# Side-chain swaps in a minibinder against a GNAT acetyltransferase

The starting design is a 73-residue helical minibinder, set against a GNAT-family acetyltransferase from Pseudomonadota. All structures and binding outcomes here are predictions from modelled interfaces, not measurements.

Target sequence: MPPLTIRSLRPDDSAQLIEIYRHESVLAYTAQVPHRSESFWRDFYVTRDPDAVELVAEVQGRAIGHLGLIQNRNPRRKHVASFGLAVHPDFQGQGAGGGLIAEMLNMTDNWLNILRVELSVSVDNARAIALYQRYGFQSEHETRFDLFTGGRFVNTLHMARFHPNWADLVPGQPI

Starting design: SSSFFKFMFGGEGEDDAKSFAKRLAKLVRLKRGEFKDEEDMKEWIRDYLEGAAPENPEFASRVFDLTLEELAS

The two are predicted to dock like this:
């Protein structure tokens, strides 16, 4: 496979974002509905939170993966962030998801001082769950019938990962 | 809510809705010349929010109201 680059989102990525997010397999796991999200992704660079981390996985000048991370805006939850991840179906299983997560975690661990990174994922998305587990995410709970996708009601799994030095960040808390 | 919702909006709180409404108002101002009238603009905003937050129509309705407030100021 040609070299993979992880970089920040650029304004001219909008066409590639639309392409990534129009695929049914991507829509199935992102709570997106067919055809309704195109204008959202077309204008995403304008409407994005400027404080969000927006990462793109690029191969040969083509954006083929996207990760967006936002810190919680509640003053009492600024140590918490959540993210979304999508990889173009033709490029899945080739390290793009892992590369995006690795750079996100570099940001959260070393630059953003995030204690807790959280996500939700369809229980049917075994590939994503395995990927998240490899990067230290652990299951916390499951929400029944939380998502309707492809004609089916599915449960979602809620996972979280803690800063590797969390004990130093929260003195007096059990390890 | 889904991972998609959270990375888009941060959460379902009032501060999350206010933050997005300010950014959506900015987009709407940039598109001002594309709207026939105020009702056309409102319908565009509704359609946009249905696409952005299909899983939380209450949140979408809150953002809609806040966006109109931003545009009026």
């Amino acid at each position: 496979m040609p070299p993979l680059t992880i970089r920040s989102l650029r304004p001219d990525d909008s066409a590639q974002l639309i392409e990534i997010y129009r695929h049914e397999s991507v829509l199935a796991y992102t709570a997106q509905v067919p055809h309704r999200s195109e204008s959202f992704w077309r204008d995403f660079y304008v409407t994005r939170d400027p404080d969000a981390v927006e990462l793109v996985a690029e191969v040969q000048g083509r954006a083929i993966g996207h990760l967006g991370l936002i810190q919680n805006r509640n003053p009492r939850r600024k140590h918490v962030a959540s993210f979304g991840l999508a990889v173009h179906p033709d490029f899945q299983g080739q390290g793009a998801g892992g590369g995006l997560i690795a750079e996100m975690l570099n940001m959260t661990d070393n630059w953003l001082n995030i204690l807790r990174v959280e996500l939700s994922v369809s229980v049917d998305n075994a590939r994503a769950i395995a990927l998240y587990q490899r990067y230290g995410f652990q299951s916390e709970h499951e929400t029944r019938f939380d998502l309707f996708t492809g004609g089916r009601f599915v449960n979602t799994l809620h996972m979280a990962r803690f800063h590797p030095n969390w004990a130093d960040l929260v003195p007096g808390q059990p390890i | 809510s889904s991972s998609f919702f959270k990375f888009m909006f941060g959460g379902e709180g009032e501060d999350d809705a206010k933050s997005f409404a300010k950014r959506l108002a900015k987009l709407v101002r940039l598109k001002r010349g594309e709207f026939k009238d105020e009702e056309d603009m409102k319908e565009w905003i509704r359609d946009y929010l249905e696409g952005a937050a299909p899983e939380n129509p209450e949140f979408a309705s809150r953002v809609f109201d806040l966006t109109l407030e931003e545009l009026a100021s």

Helix 1 of the binder lays F4, F7 and M8 against a largely aromatic surface that includes target F40, W41 and F44. Nearby, binder S3 hydrogen-bonds to target S120, and binder K6 forms a salt bridge with target E118. Helix 2 runs along target D43 to D49 and also reaches target R73. Helix 3 places Y48 against target F40 and T47.

## M8F+Y48Q

Once M8F+Y48Q is made, the binder is predicted to grip the target far more loosely than the starting design does. Both original residues pack against target F40, and binder Y48 also hydrogen-bonds to target T47. The variant has no reliable pose. A rigid ring at position 8 may crowd the site, or glutamine may cover too little of it, but the effects cannot be separated. Neither swap is kept.

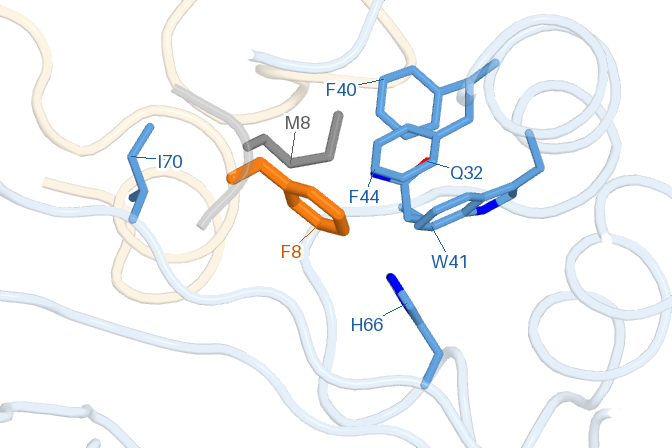
M8F beside target F40, W41 and F44, with the old side chain gray, the new one orange and target residues blue. Only one of the repeated predictions is pictured each time, with dashes for its possible hydrogen bonds; some don't hold up in repeat predictions, and the text doesn't count them.

## R23I

The predicted effect of R23I is much weaker binding, so it is dropped. In helix 2, R23 lies along target T47, R48 and D49 and hydrogen-bonds to the backbone of the first two. The variant cannot be placed with confidence. Isoleucine is shorter and has no side-chain donor, which suggests that arginine's reach and bonding outweigh any repulsion from nearby target R73.

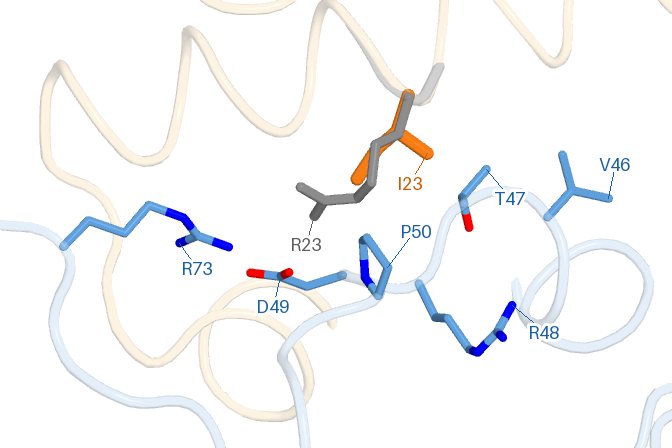
R23I laid onto the earlier design's pose, with target T47, R48, D49 and R73.

## W44F+P54E

With W44F+P54E, predicted binding improves. Both positions lie in helix 3. Residue 44 only grazes target D43 with either ring, while E54 packs against target V33, which proline merely brushed. Elsewhere, binder F4 trades target Q32 and W41 for G84 and L85, binder Y48 gains target S39, and binder F9 loses its backbone hydrogen bond to target R73. Neither swap can take sole credit, and both enter the best design so far.

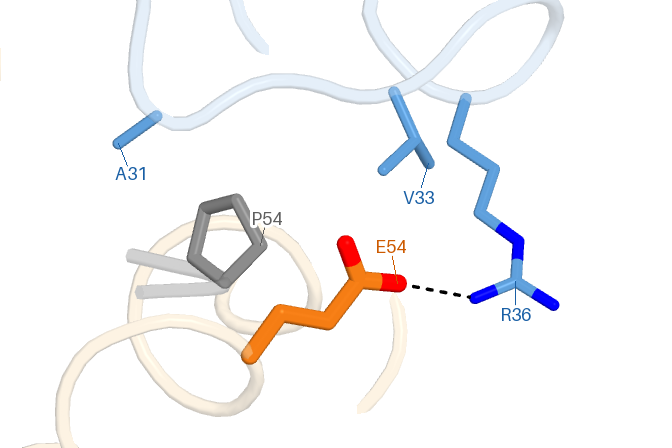
P54E with target A31, V33 and R36.

## L30I

Given L30I, the binder is expected to bind about as well as the best design so far. Both isomers pack against target V46 from helix 2, so this hydrophobic contact seems indifferent to where the side chain branches. L30 stays.

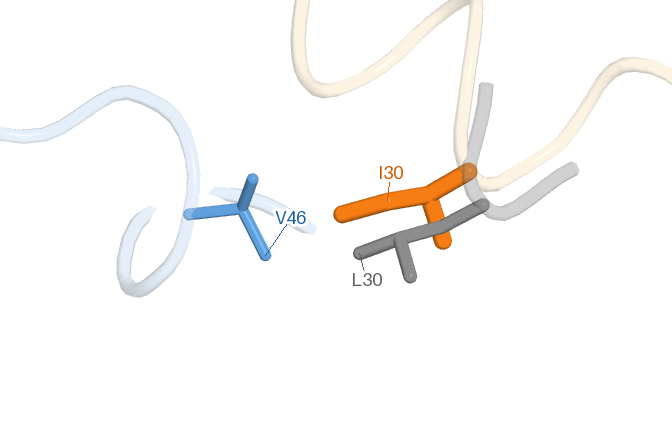
L30I with target V46.

## K6F

Once K6F is made, the modelled grip is looser than that of the best design so far. The salt bridge from helix 1 to target E118 disappears, and the ring makes only glancing contact with target I70 and S82. A charge pair is apparently given up for little packing, and K6 is retained.

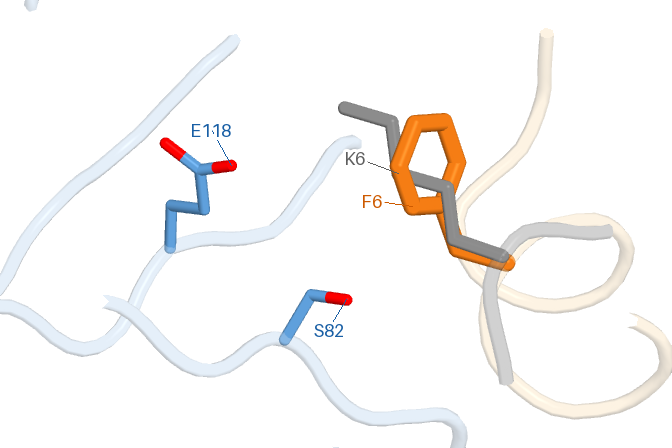
K6F with target S82 and E118.

## S19A

The expected effect of S19A is binding that is neither noticeably stronger nor weaker. This helix 2 serine hydrogen-bonds to target R73 in the starting design but only skims it in the best design so far, as does alanine. The hydroxyl seems to contribute little, and the swap is not adopted.

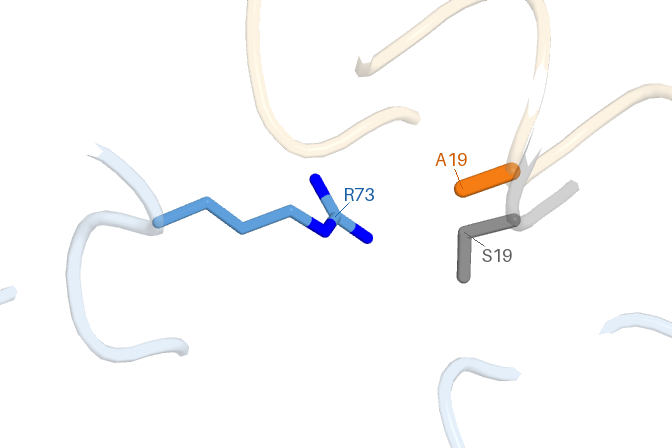
S19A with target R73.

## F4L+K6Y

With F4L+K6Y, predicted binding deteriorates sharply. Binder F4 nestles among target Y21, T30, G84 and L85, whereas the smaller leucine packs only against target Q32. Tyrosine at position 6 loses the bridge to target E118 and hardly meets target I70. The drop exceeds that for K6F, hinting that the F4 ring matters, although F4L is not tested alone. Both swaps are discarded.

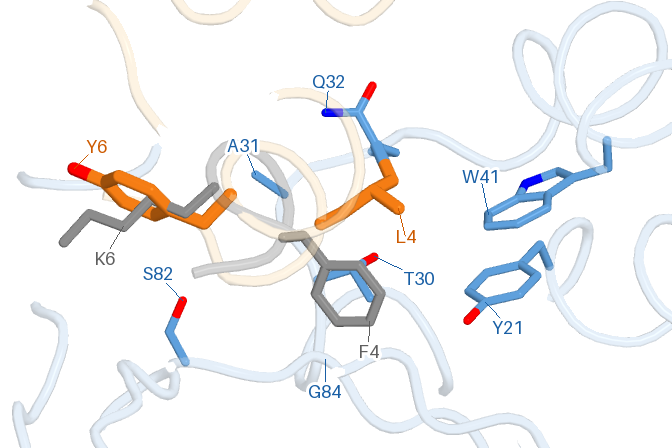
F4L+K6Y with target Y21, T30, Q32, S82 and G84.

## M8V+Y48R

If the binder is given M8V+Y48R, it is predicted to bind far worse. Binder M8 rests on target F40 and W41. Binder Y48 spans target S39, F40, D43 and T47, hydrogen-bonding to the F40 backbone and to T47. No dependable pose emerges for the variant. Valine may be too short, or arginine a poor substitute for the flat phenol ring. Either could be responsible, and neither is kept.

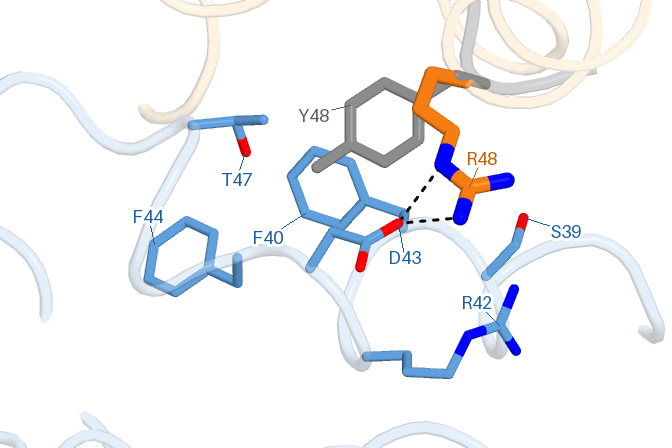
Y48R with target S39, F40, D43 and T47.

## L24N

Once L24N is made, the binder is expected to hold the target far more loosely. L24, in helix 2, has only marginal contact with target T47, so interface contacts do not explain why the variant lacks a trustworthy pose. A polar amide may disturb the binder's own hydrophobic packing. Leucine stays.

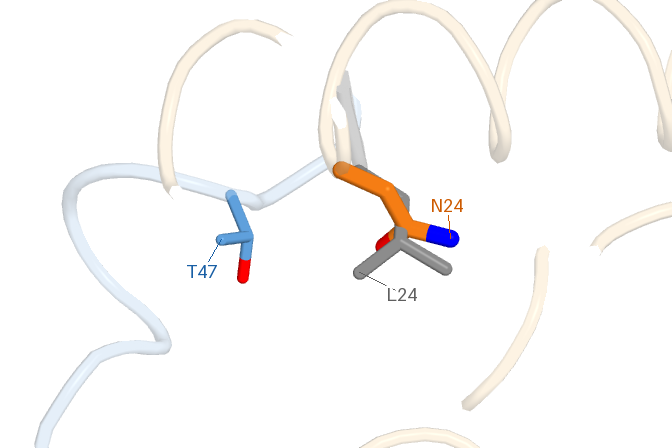
L24N with target T47.

## G51V

The predicted effect of G51V is stronger binding. Glycine in helix 3 scarcely reaches target A31 and Q32, while valine packs against target S37 and F40, plausibly filling a gap beside the aromatic ring. Binder E54 also gains packing on target Q32 and a hydrogen bond to the target V33 backbone, and binder S3 adds a hydrogen bond to target S120. G51V joins the best design so far.

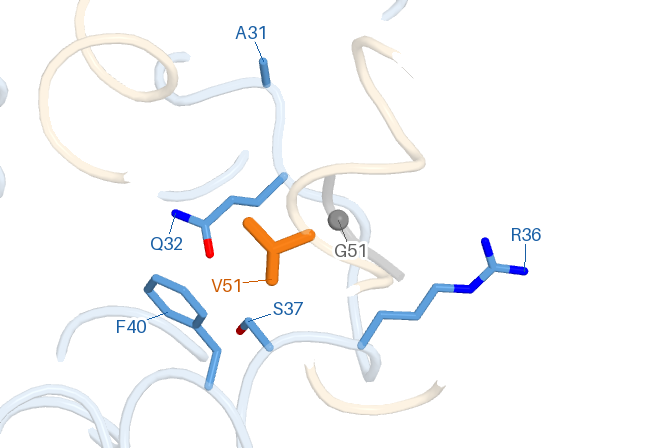
G51V with target A31, Q32, S37 and F40.

## S2P

With S2P, modelled binding falls steeply. In the loop before helix 1, serine and proline alike sit at the fringe of target A31 and S120, but neighbouring binder S3 loses its newly gained hydrogen bond to target S120. Proline may constrain the backbone unfavourably, though the contact change is small for so large a drop. The swap is rejected.

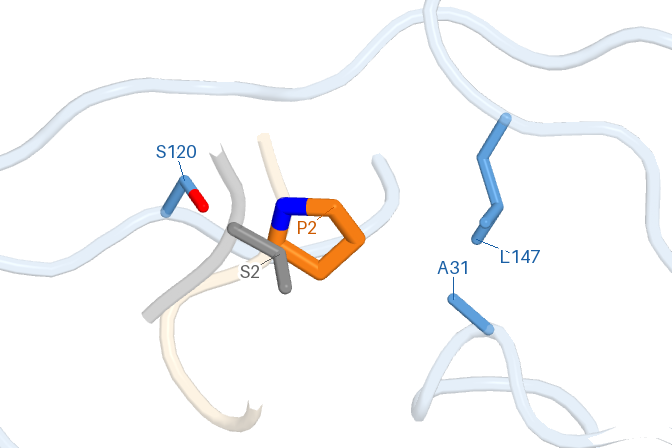
S2P with target A31 and S120.

## S2M

Given S2M, the binder is expected to bind much worse than the best design so far. Methionine packs against target I70, S82 and F83 and pairs backbone to backbone with F83, but the pose shifts. Binder S1 now bonds to target S120, and binder S3 loses all its hydrogen bonds there. Both swaps at position 2 thus disturb S3, suggesting that its placement is worth more than the new contacts. S2 stays.

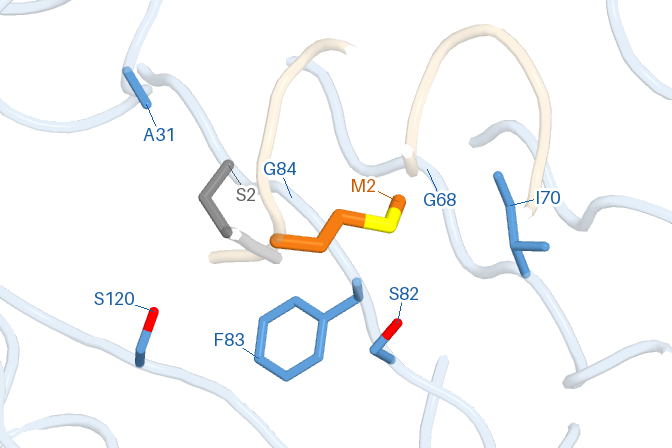
S2M with target I70, S82, F83 and S120.

## D16E

Once D16E is made, the predicted grip is about as tight as that of the best design so far. The longer acid in helix 2 keeps the charge but loses the salt bridge to target R73, while binder V51 picks up target Q32. Either the bridge is worth little or the new packing offsets it. D16 is retained.

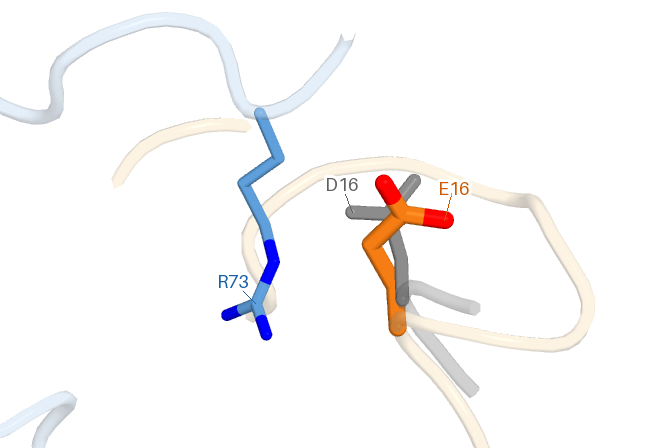
D16E with target R73.

## M8L

M8L is predicted to give stronger binding. Leucine keeps methionine's contacts with target F40 and W41 and adds target F44. Its branched end may suit these rings, and unlike valine it branches away from the backbone. Binder S3 gains target L119, binder V51 gains target Q32, and binder F4 exchanges target L85 for W41. M8L is carried into the best design so far.

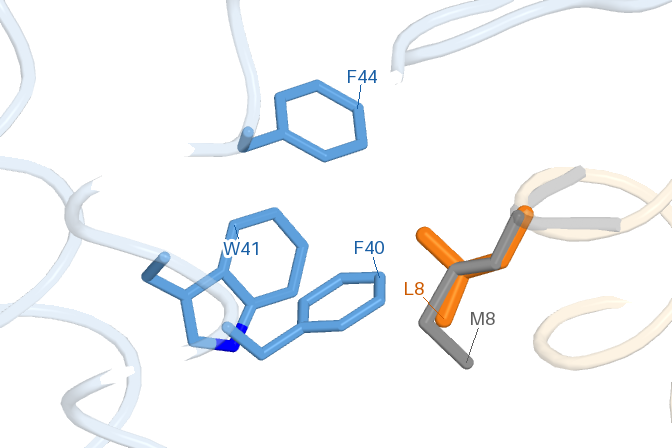
M8L with target F40, W41 and F44.

## F9Y

With F9Y, predicted binding deteriorates. Either ring packs against target F40 from helix 1, but binder D47 loses a hydrogen bond to target S39. The added hydroxyl finds no target partner and may unsettle nearby packing, though the cause is uncertain. F9 stays.

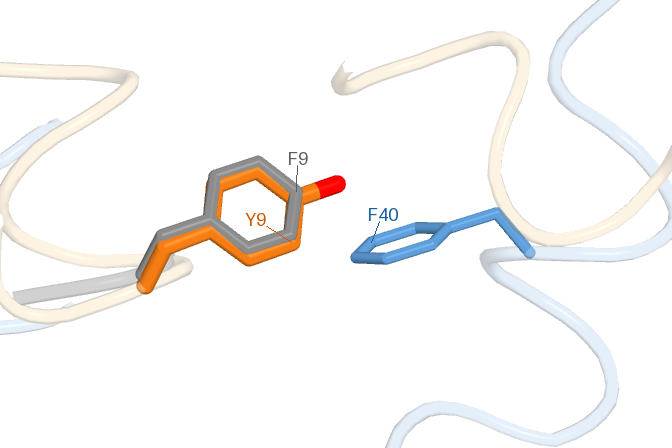
F9Y with target F40.

## The final design

The best design overall carries M8L+W44F+G51V+P54E. It is predicted to bind far better than the starting design, with a confidently modelled interface.

Final sequence: SSSFFKFLFGGEGEDDAKSFAKRLAKLVRLKRGEFKDEEDMKEFIRDYLEVAAEENPEFASRVFDLTLEELAS

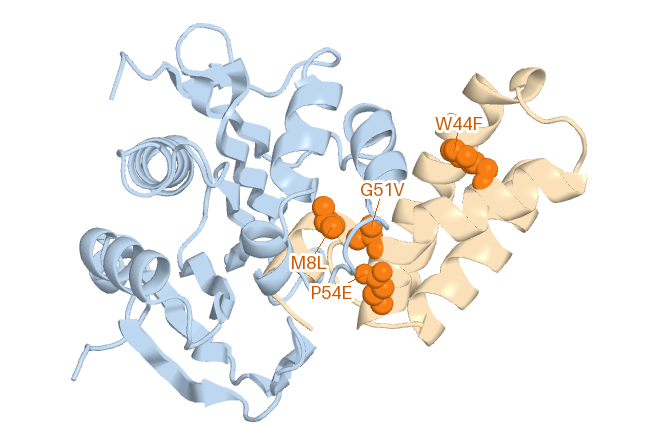
The final complex, with the target pale blue, the binder pale orange and side chains that differ from the start as orange spheres.

## What the target wants from a binder

The predictions favor close hydrophobic packing around target F40, W41 and F44. The binder supplies it through phenylalanines at 4, 7 and 9, leucine at 8, valine at 51 and tyrosine at 48, whose hydroxyl can also hydrogen-bond. The evidence is direct for L8, F9 and V51, comes from paired swaps for F4 and Y48, and rests on contacts alone for F7.

Around this patch, the predictions favor lysine at binder position 6 for target E118, arginine at 23 for the target T47 and R48 backbone, and serine at 2, leaving binder S3 against target S120. Binder E54, beside target Q32 and V33, is supported only together with F44. Binder positions 16, 19 and 30 tolerate the conservative swaps tried.

The changes to avoid are rings at binder position 6, tyrosine at 9, isoleucine at 23, asparagine at 24, and proline or methionine at 2. Added contacts are not expected to help if they displace an already well-seated binder.